Client: How does a binder grip a largely helical surface where a tryptophan and small hydrophobic side chains lie among acids and amides? The target is the SCAN box domain of human zinc finger and SCAN domain-containing protein 22.

The target sequence is: RLRFRHFRYEEASGPHEALAHLRALCCQWLQPEAHSKEQILELLVLEQFLGALPPEIQAWVGAQSPKSGEEAAVLVEDLTQVL

The starting minibinder, 73 residues long, is: ESAFSRPIAELARMFLERADEYPDDERARQLKADMEAALREPDPDIRSELLQSYMRQFIAWFREYKRREAAAQ

Predicted starting complex, target first:
């Protein structure tokens, strides 16, 4: 997941290598042979939700290690009530 | 985790400002003092862990405070 999150096109030797590397990172992260479609959907939603947050909120929420998008949303709600 | 240290410290300072809105509340004053002390910790990983702990406590206190405030209306 960290390697997927930090993928950089410019570090690859062209577009075909970039695509192959990204595909491998997705498989390492999502493990489609071990997860259901619903589990993969939840992982994708959570990753995108965290990435869409303002940097300081993302840092707080990420540090709490939420297991789902719903858990992450509750954390954001609780934090923003104080801010 | 040094990657979280700077953004967490930024949030902590916003919490200090919120705490200043409740100068007569003993718990808010204590948590403010705790977070101020944590901000002075030189080790960024220890600082982050202390701040996260106190910030969780402040969030819990704030929810309870607002619950009591609503009940008094």

Consultant: It has to cover nonpolar surface while leaving polar groups with water or a partner. The starting design uses helices 1 and 3 to reach target Ala59, Trp60, Leu79, Val82 and Leu83, along with the acids Glu56 and Asp78. All structures and binding effects here are computed rather than measured.

Client: What does Ile59Tyr do in the binder's helix 3?

Consultant: Predicted binding is far weaker. Binder Ile59 nestles against target Trp60, Asp78, Leu79 and Val82, whereas the tyrosine variant cannot be placed reliably on the target. A large ring with a hydroxyl may not fit the space that a compact, nonpolar isoleucine fills. The starting design remains the incumbent.

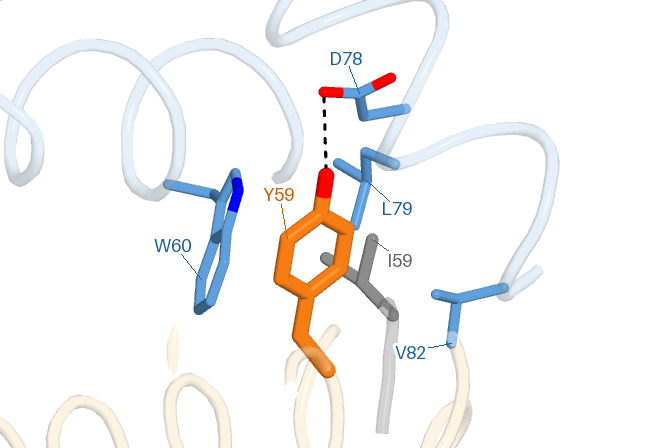
Ile59Tyr beside target Trp60, Asp78, Leu79 and Val82, with the old side chain gray, the new one orange and target residues blue. Only one of the repeated predictions is pictured each time, with dashes for its possible hydrogen bonds; only those that persist from model to model count as bonds in the text.

Client: How about Leu11Met + Arg56Tyr + Phe58Leu?

Consultant: This variant is predicted to bind far worse and is dropped. In the incumbent, Leu11 on helix 1 touches target Glu56, Leu79 and Leu83. On helix 3, Arg56 lies against target Trp60 and hydrogen-bonds to Gln64, while Phe58 meets target Val82. No trustworthy arrangement emerges after the substitutions, and none can be blamed alone.

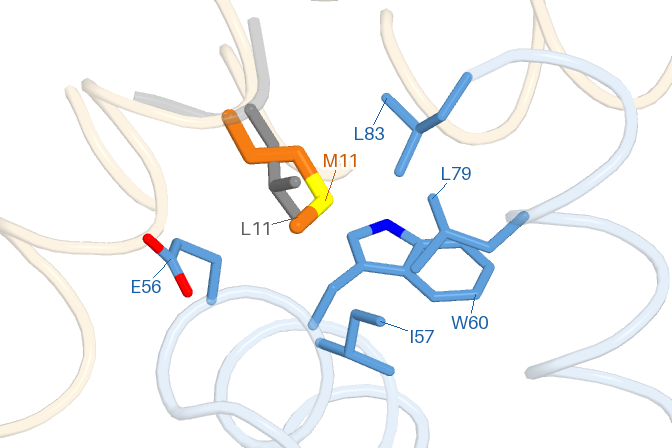
Leu11Met with target Glu56, Ile57, Trp60, Leu79 and Leu83.

Client: What happens with Arg18Lys + Arg63Lys?

Consultant: Predicted binding is stronger, making this the incumbent. On helix 1, Lys18 still touches target Val82 but gives up arginine's hydrogen bonds to the backbone of Val82 and Leu83. On helix 3, Lys63 keeps the salt bridge to target Asp78 and also rests against that residue. Binder Leu11 loses target Leu79. A closer fit at the acid might explain the gain, but the substitutions come together.

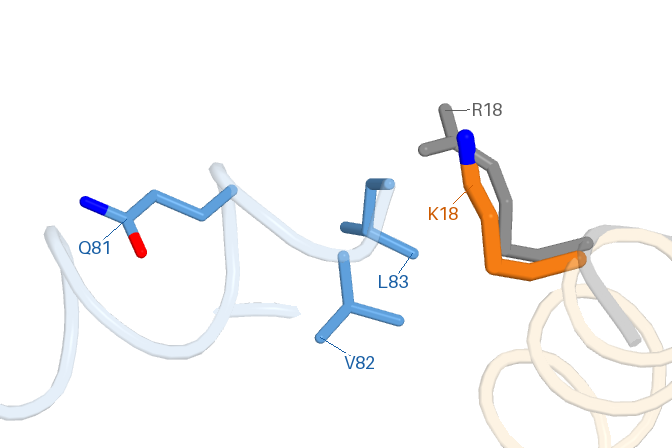
Arg18Lys with target Gln81, Val82 and Leu83.

Client: And Met14Arg, in helix 1?

Consultant: It is expected to help slightly and is carried forward. Both side chains lean on target Leu83, so the contacts don't explain the difference. Arginine's hydrocarbon stem can plausibly stand in for methionine while its charged tip stays in water.

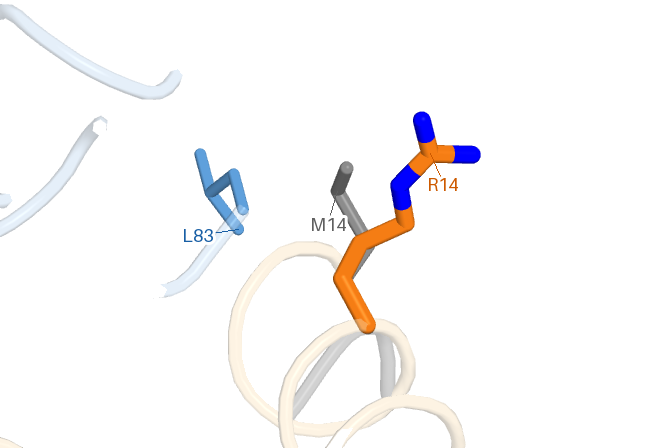
Met14Arg beside target Leu83.

Client: What of Lys18Phe + Arg56Phe?

Consultant: The pair is expected to hurt greatly, so the incumbent stays. Binder Lys18 normally meets target Val82, and binder Arg56 meets target Trp60 and Gln64, but this variant has no dependable bound structure. Phenylalanine cannot supply the hydrogen bond to Gln64, which may matter, although either substitution could be responsible.

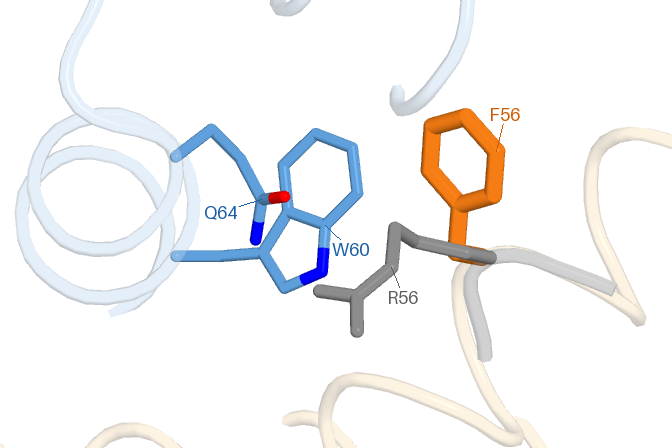
Arg56Phe with target Trp60 and Gln64.

Client: How does Leu11Asp + Arg14Tyr fare?

Consultant: Predicted binding is much weaker, and the variant is set aside. Both original residues touch target Leu83, with binder Leu11 also reaching target Glu56. Where their replacements sit is uncertain. Aspartate would bring a negative charge to a greasy patch beside an acid, a likely cost, though the tyrosine may contribute.

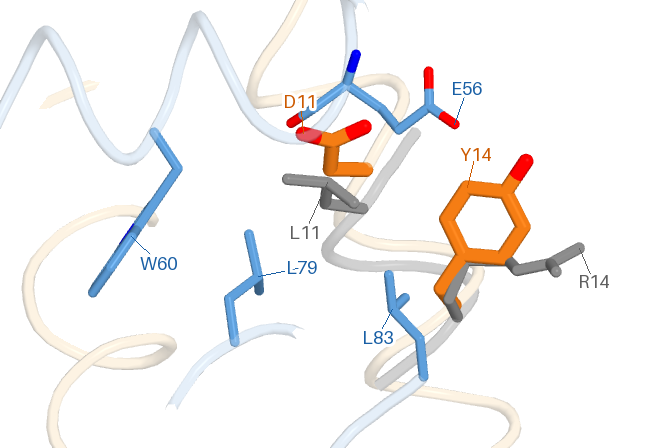
Leu11Asp + Arg14Tyr with target Glu56, Trp60, Leu79 and Leu83.

Client: What about Glu10Ala, in helix 1?

Consultant: Predicted binding is essentially unchanged, so it isn't adopted. Neither side chain keeps a hold on the target, which probably explains the indifference. Binder Leu11 picks up target Trp60 without evident benefit.

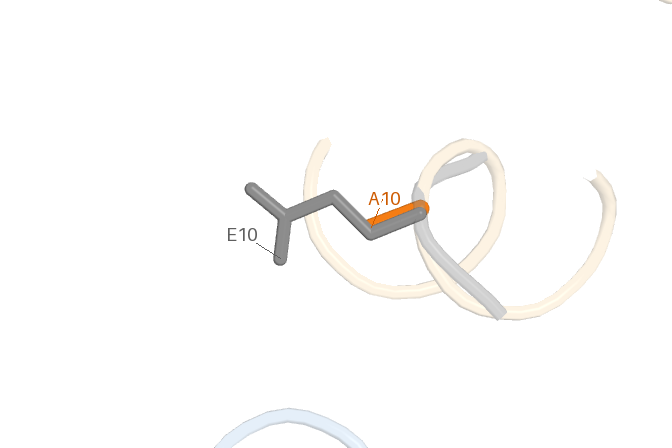
Glu10Ala, with no target residue near enough to draw.

Client: And Gln52Phe, in helix 3?

Consultant: It is predicted to bind worse, and Gln52 stays. Glutamine touches target Trp60, while phenylalanine also reaches Ala59 and Ala63. Helix 1 gains some contacts, but binder Phe4, Pro7 and Ile8 lose target Ala63, Ala59 and Trp60, respectively. The ring seems to compete for surface that the binder already covers.

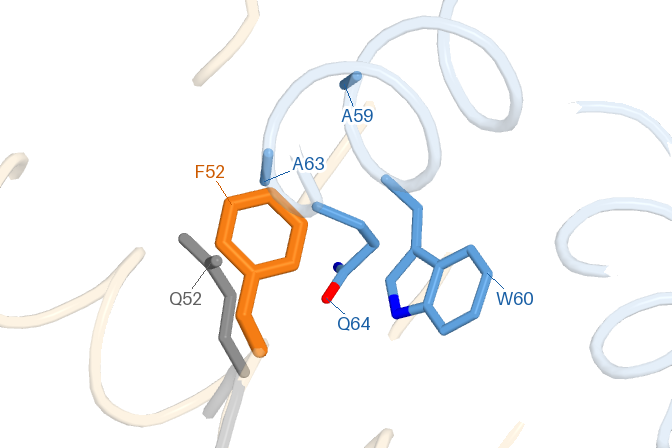
Gln52Phe with target Ala59, Trp60, Ala63 and Gln64.

Client: What does the reversal Lys18Arg do?

Consultant: It is predicted to bind about equally well. Arginine keeps the contact with target Val82 and restores the backbone hydrogen bonds to Val82 and Leu83, while binder Leu11 gains target Trp60. Those bonds may merely replace bonds to water. The incumbent keeps Lys18.

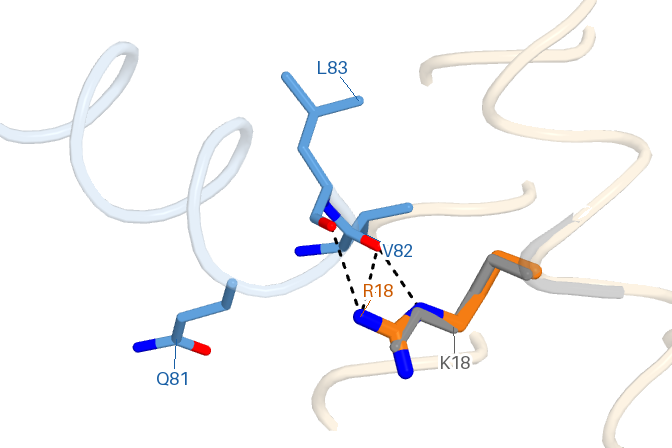
Lys18Arg with target Gln81, Val82 and Leu83.

Client: How about Ile8Val + Lys18Val, both in helix 1?

Consultant: Together they are expected to hurt, and neither is kept. Binder position 8 trades target Trp60 for Ala59, and Val18 only grazes target Val82, which lysine lies against. Binder Phe4 also loses target Ala63. The valines may be too short, though their separate effects are unknown.

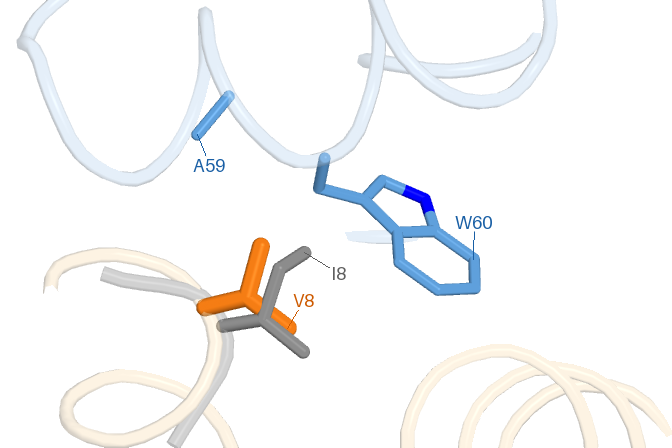
Ile8Val with target Ala59 and Trp60.

Client: What comes of Leu39Phe + Phe62Leu?

Consultant: Predicted binding holds level, and the incumbent stands. Position 39, in helix 2, has no lasting target contact either way. On helix 3, Leu62 covers target Gln81 and Val82 as phenylalanine does, suggesting that a ring is optional. Among other shifts, binder Lys66 gains a hydrogen bond to target Gln81, and binder Phe15 loses target Leu83.

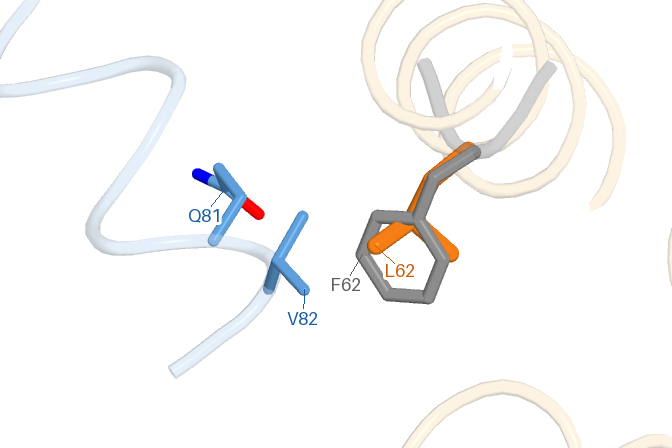
Phe62Leu with target Gln81 and Val82.

Client: And Arg14Met + Lys18Arg?

Consultant: No appreciable change in binding is expected, so the incumbent remains. Met14 touches target Leu83 as arginine does, and Arg18 regains its bonds to the target backbone. Elsewhere, binder Glu10 nears the like-charged target Glu56, and binder Phe4 loses target Ala63. Arginine's advantage at position 14 appears small or dependent on context.

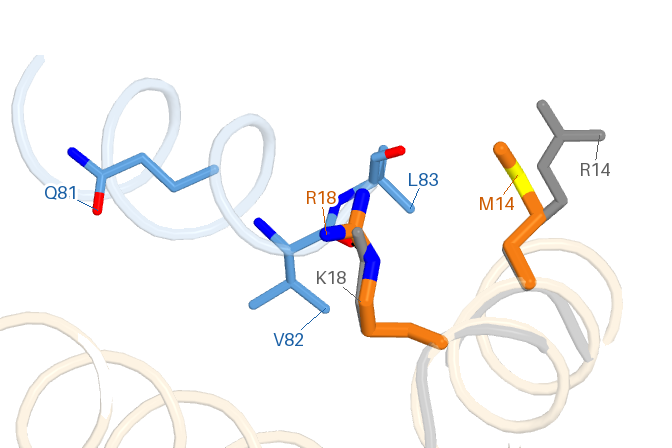
Arg14Met + Lys18Arg with target Gln81, Val82 and Leu83.

Client: What about Phe4Met + Gln52Val + Ile59His?

Consultant: Predicted binding is weaker, and the variant is dropped. On helix 1, Met4 keeps target Ala59 and Ala63 but loses Gly62. Val52 touches target Ala63 instead of Trp60, and His59 retains target Asp78 and Val82 but also leaves Trp60, as does binder Ile8. Although binder Leu11 gains that tryptophan, poorer coverage of its ring is a plausible shared cause.

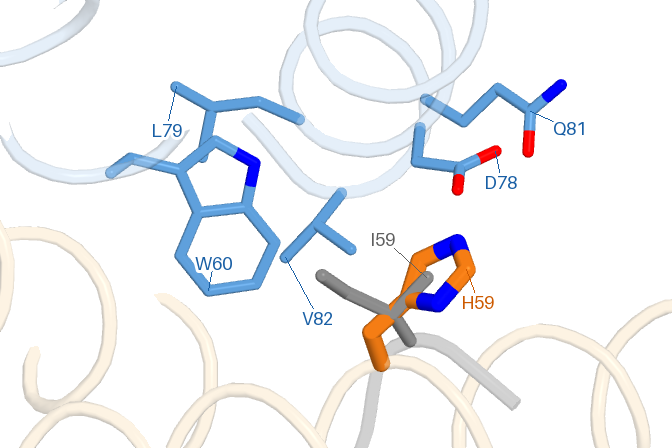
Ile59His with target Trp60, Asp78, Leu79, Gln81 and Val82.

Client: How does Pro7Asp + Glu17Lys do, in helix 1?

Consultant: It is predicted to bind much like the incumbent, which stays. Proline touches target Glu56 and Ala59, while aspartate keeps only Glu56, and binder Ile8 loses target Trp60. Position 17 makes no persistent contact in either form. Water may screen the neighboring acids from each other.

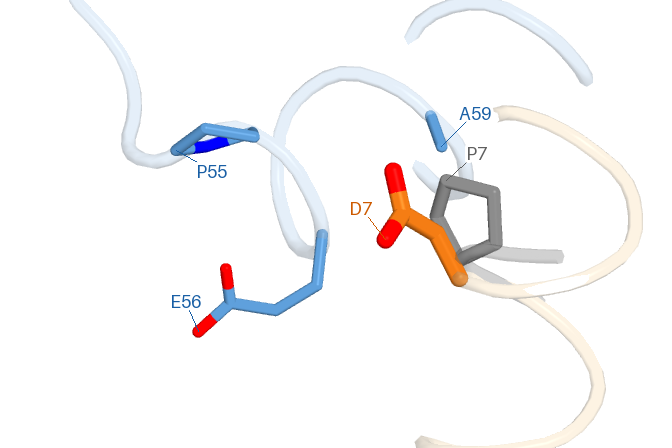
Pro7Asp with target Pro55, Glu56 and Ala59.

Client: And Pro7Asp + Lys63Arg?

Consultant: Predicted binding hardly moves, and neither is adopted. Asp7 stays on target Glu56 and swaps Ala59 for Pro55. Arg63 keeps the salt bridge to target Asp78 without lysine's close packing. Among other changes, binder Lys18 gains a hydrogen bond to the backbone of target Val82, and binder Arg56 loses its bond to target Gln64, so that bond may be dispensable.

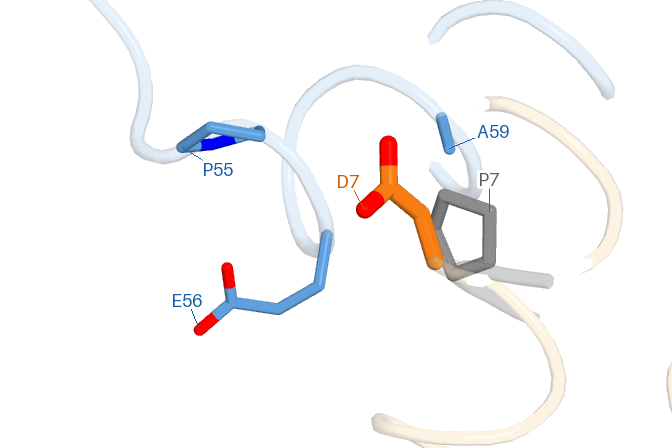
Pro7Asp beside target Pro55, Glu56 and Ala59.

Client: What does Phe62Tyr do?

Consultant: It is expected neither to help nor to hurt, so Phe62 remains. Both rings lie against target Gln81 and Val82. Taken with the leucine variant, this suggests that various bulky side chains can provide the cover.

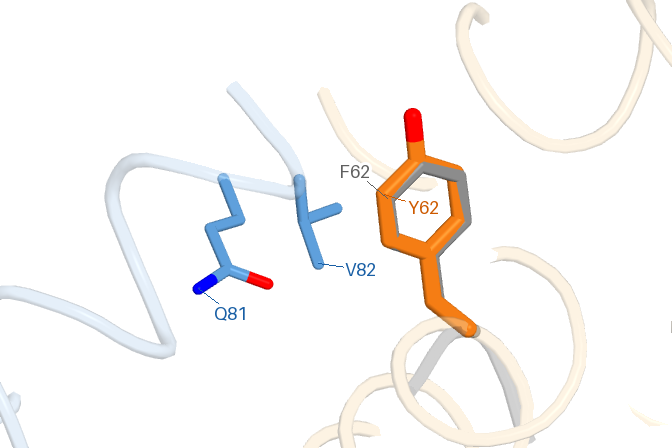
Phe62Tyr with target Gln81 and Val82.

Client: How about Glu17Lys + Lys18Arg + Lys63Arg?

Consultant: Predicted binding is about the same, leaving the incumbent in place. Position 17 still holds nothing on the target, Arg18 adds a backbone hydrogen bond to its contact with target Val82, and Arg63 preserves the salt bridge to target Asp78. Both arginines return at no clear cost here, so the lysines' earlier gain has no simple explanation in the contacts.

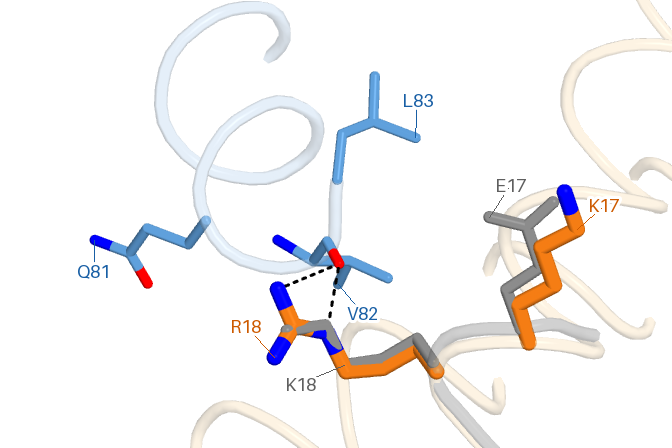
Glu17Lys + Lys18Arg with target Gln81, Val82 and Leu83.

Client: What happens with Pro7Asn + Glu10Ala + Ala60Pro?

Consultant: This variant is predicted to bind slightly better and becomes the incumbent. Asn7 keeps target Glu56 and exchanges Ala59 for Pro55. Position 10, previously without a stable contact, just brushes target Glu56, and binder position 60 in helix 3 has no regular partner before or after. Target Trp60 gains binder Leu11 and loses Ile8. Removing an acid near Glu56 might ease repulsion, but Glu10Ala alone is neutral and proline usually strains a helix, so the cause is unresolved.

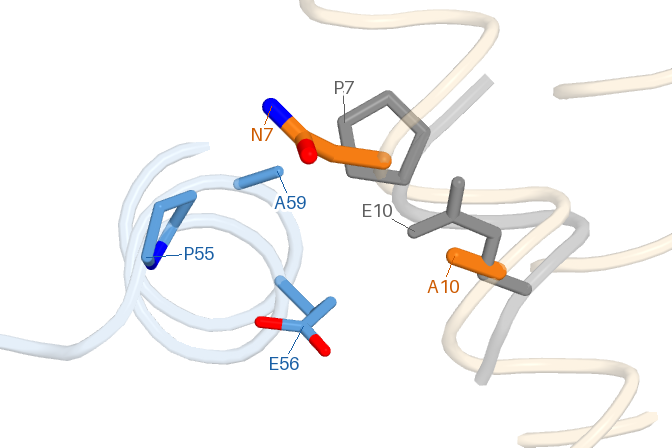
Pro7Asn + Glu10Ala with target Pro55, Glu56 and Ala59.

Client: Which design comes out best overall?

Consultant: The one carrying Pro7Asn + Glu10Ala + Met14Arg + Arg18Lys + Ala60Pro + Arg63Lys. It is predicted to bind far better than the start, with moderate confidence in the modelled interface.

Its sequence is: ESAFSRNIAALARRFLEKADEYPDDERARQLKADMEAALREPDPDIRSELLQSYMRQFIPWFKEYKRREAAAQ

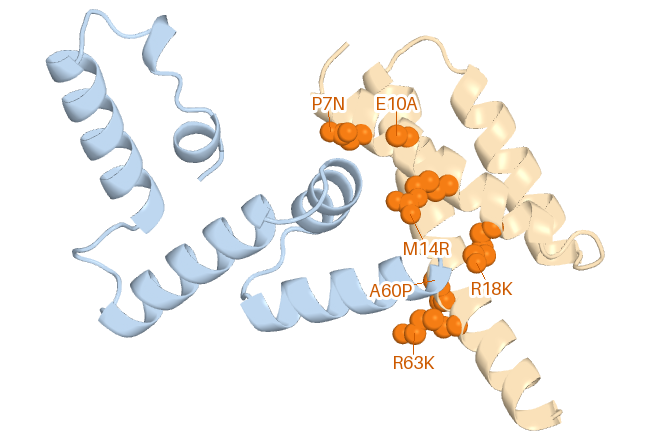
The whole final complex, with the target pale blue, the binder pale orange and side chains that differ from the start as orange spheres.

Client: So what does this target want from a binder?

Consultant: The predictions favor nonpolar cover over target Trp60, Leu79, Val82 and Leu83. Aliphatic Leu11 and Ile59 supply it on the binder, supported by Phe15, Met55 and Phe58, while Gln52 and Arg56 flank the tryptophan. Binder Phe4 and Ile8 extend the cover to target Ala59.

Around that core, the favored designs have a positive side chain at binder position 63 for target Asp78, lysine or arginine at 18, a long side chain at 14 and a bulky one at 62. Position 7 tolerates small polar residues.

The predictions argue most directly against tyrosine at binder position 59 and phenylalanine at 52. With less certainty, because the substitutions come in groups, they also disfavor replacing Leu11, putting aromatics at 56, placing histidine at 59, or shortening 8 and 18 to valine.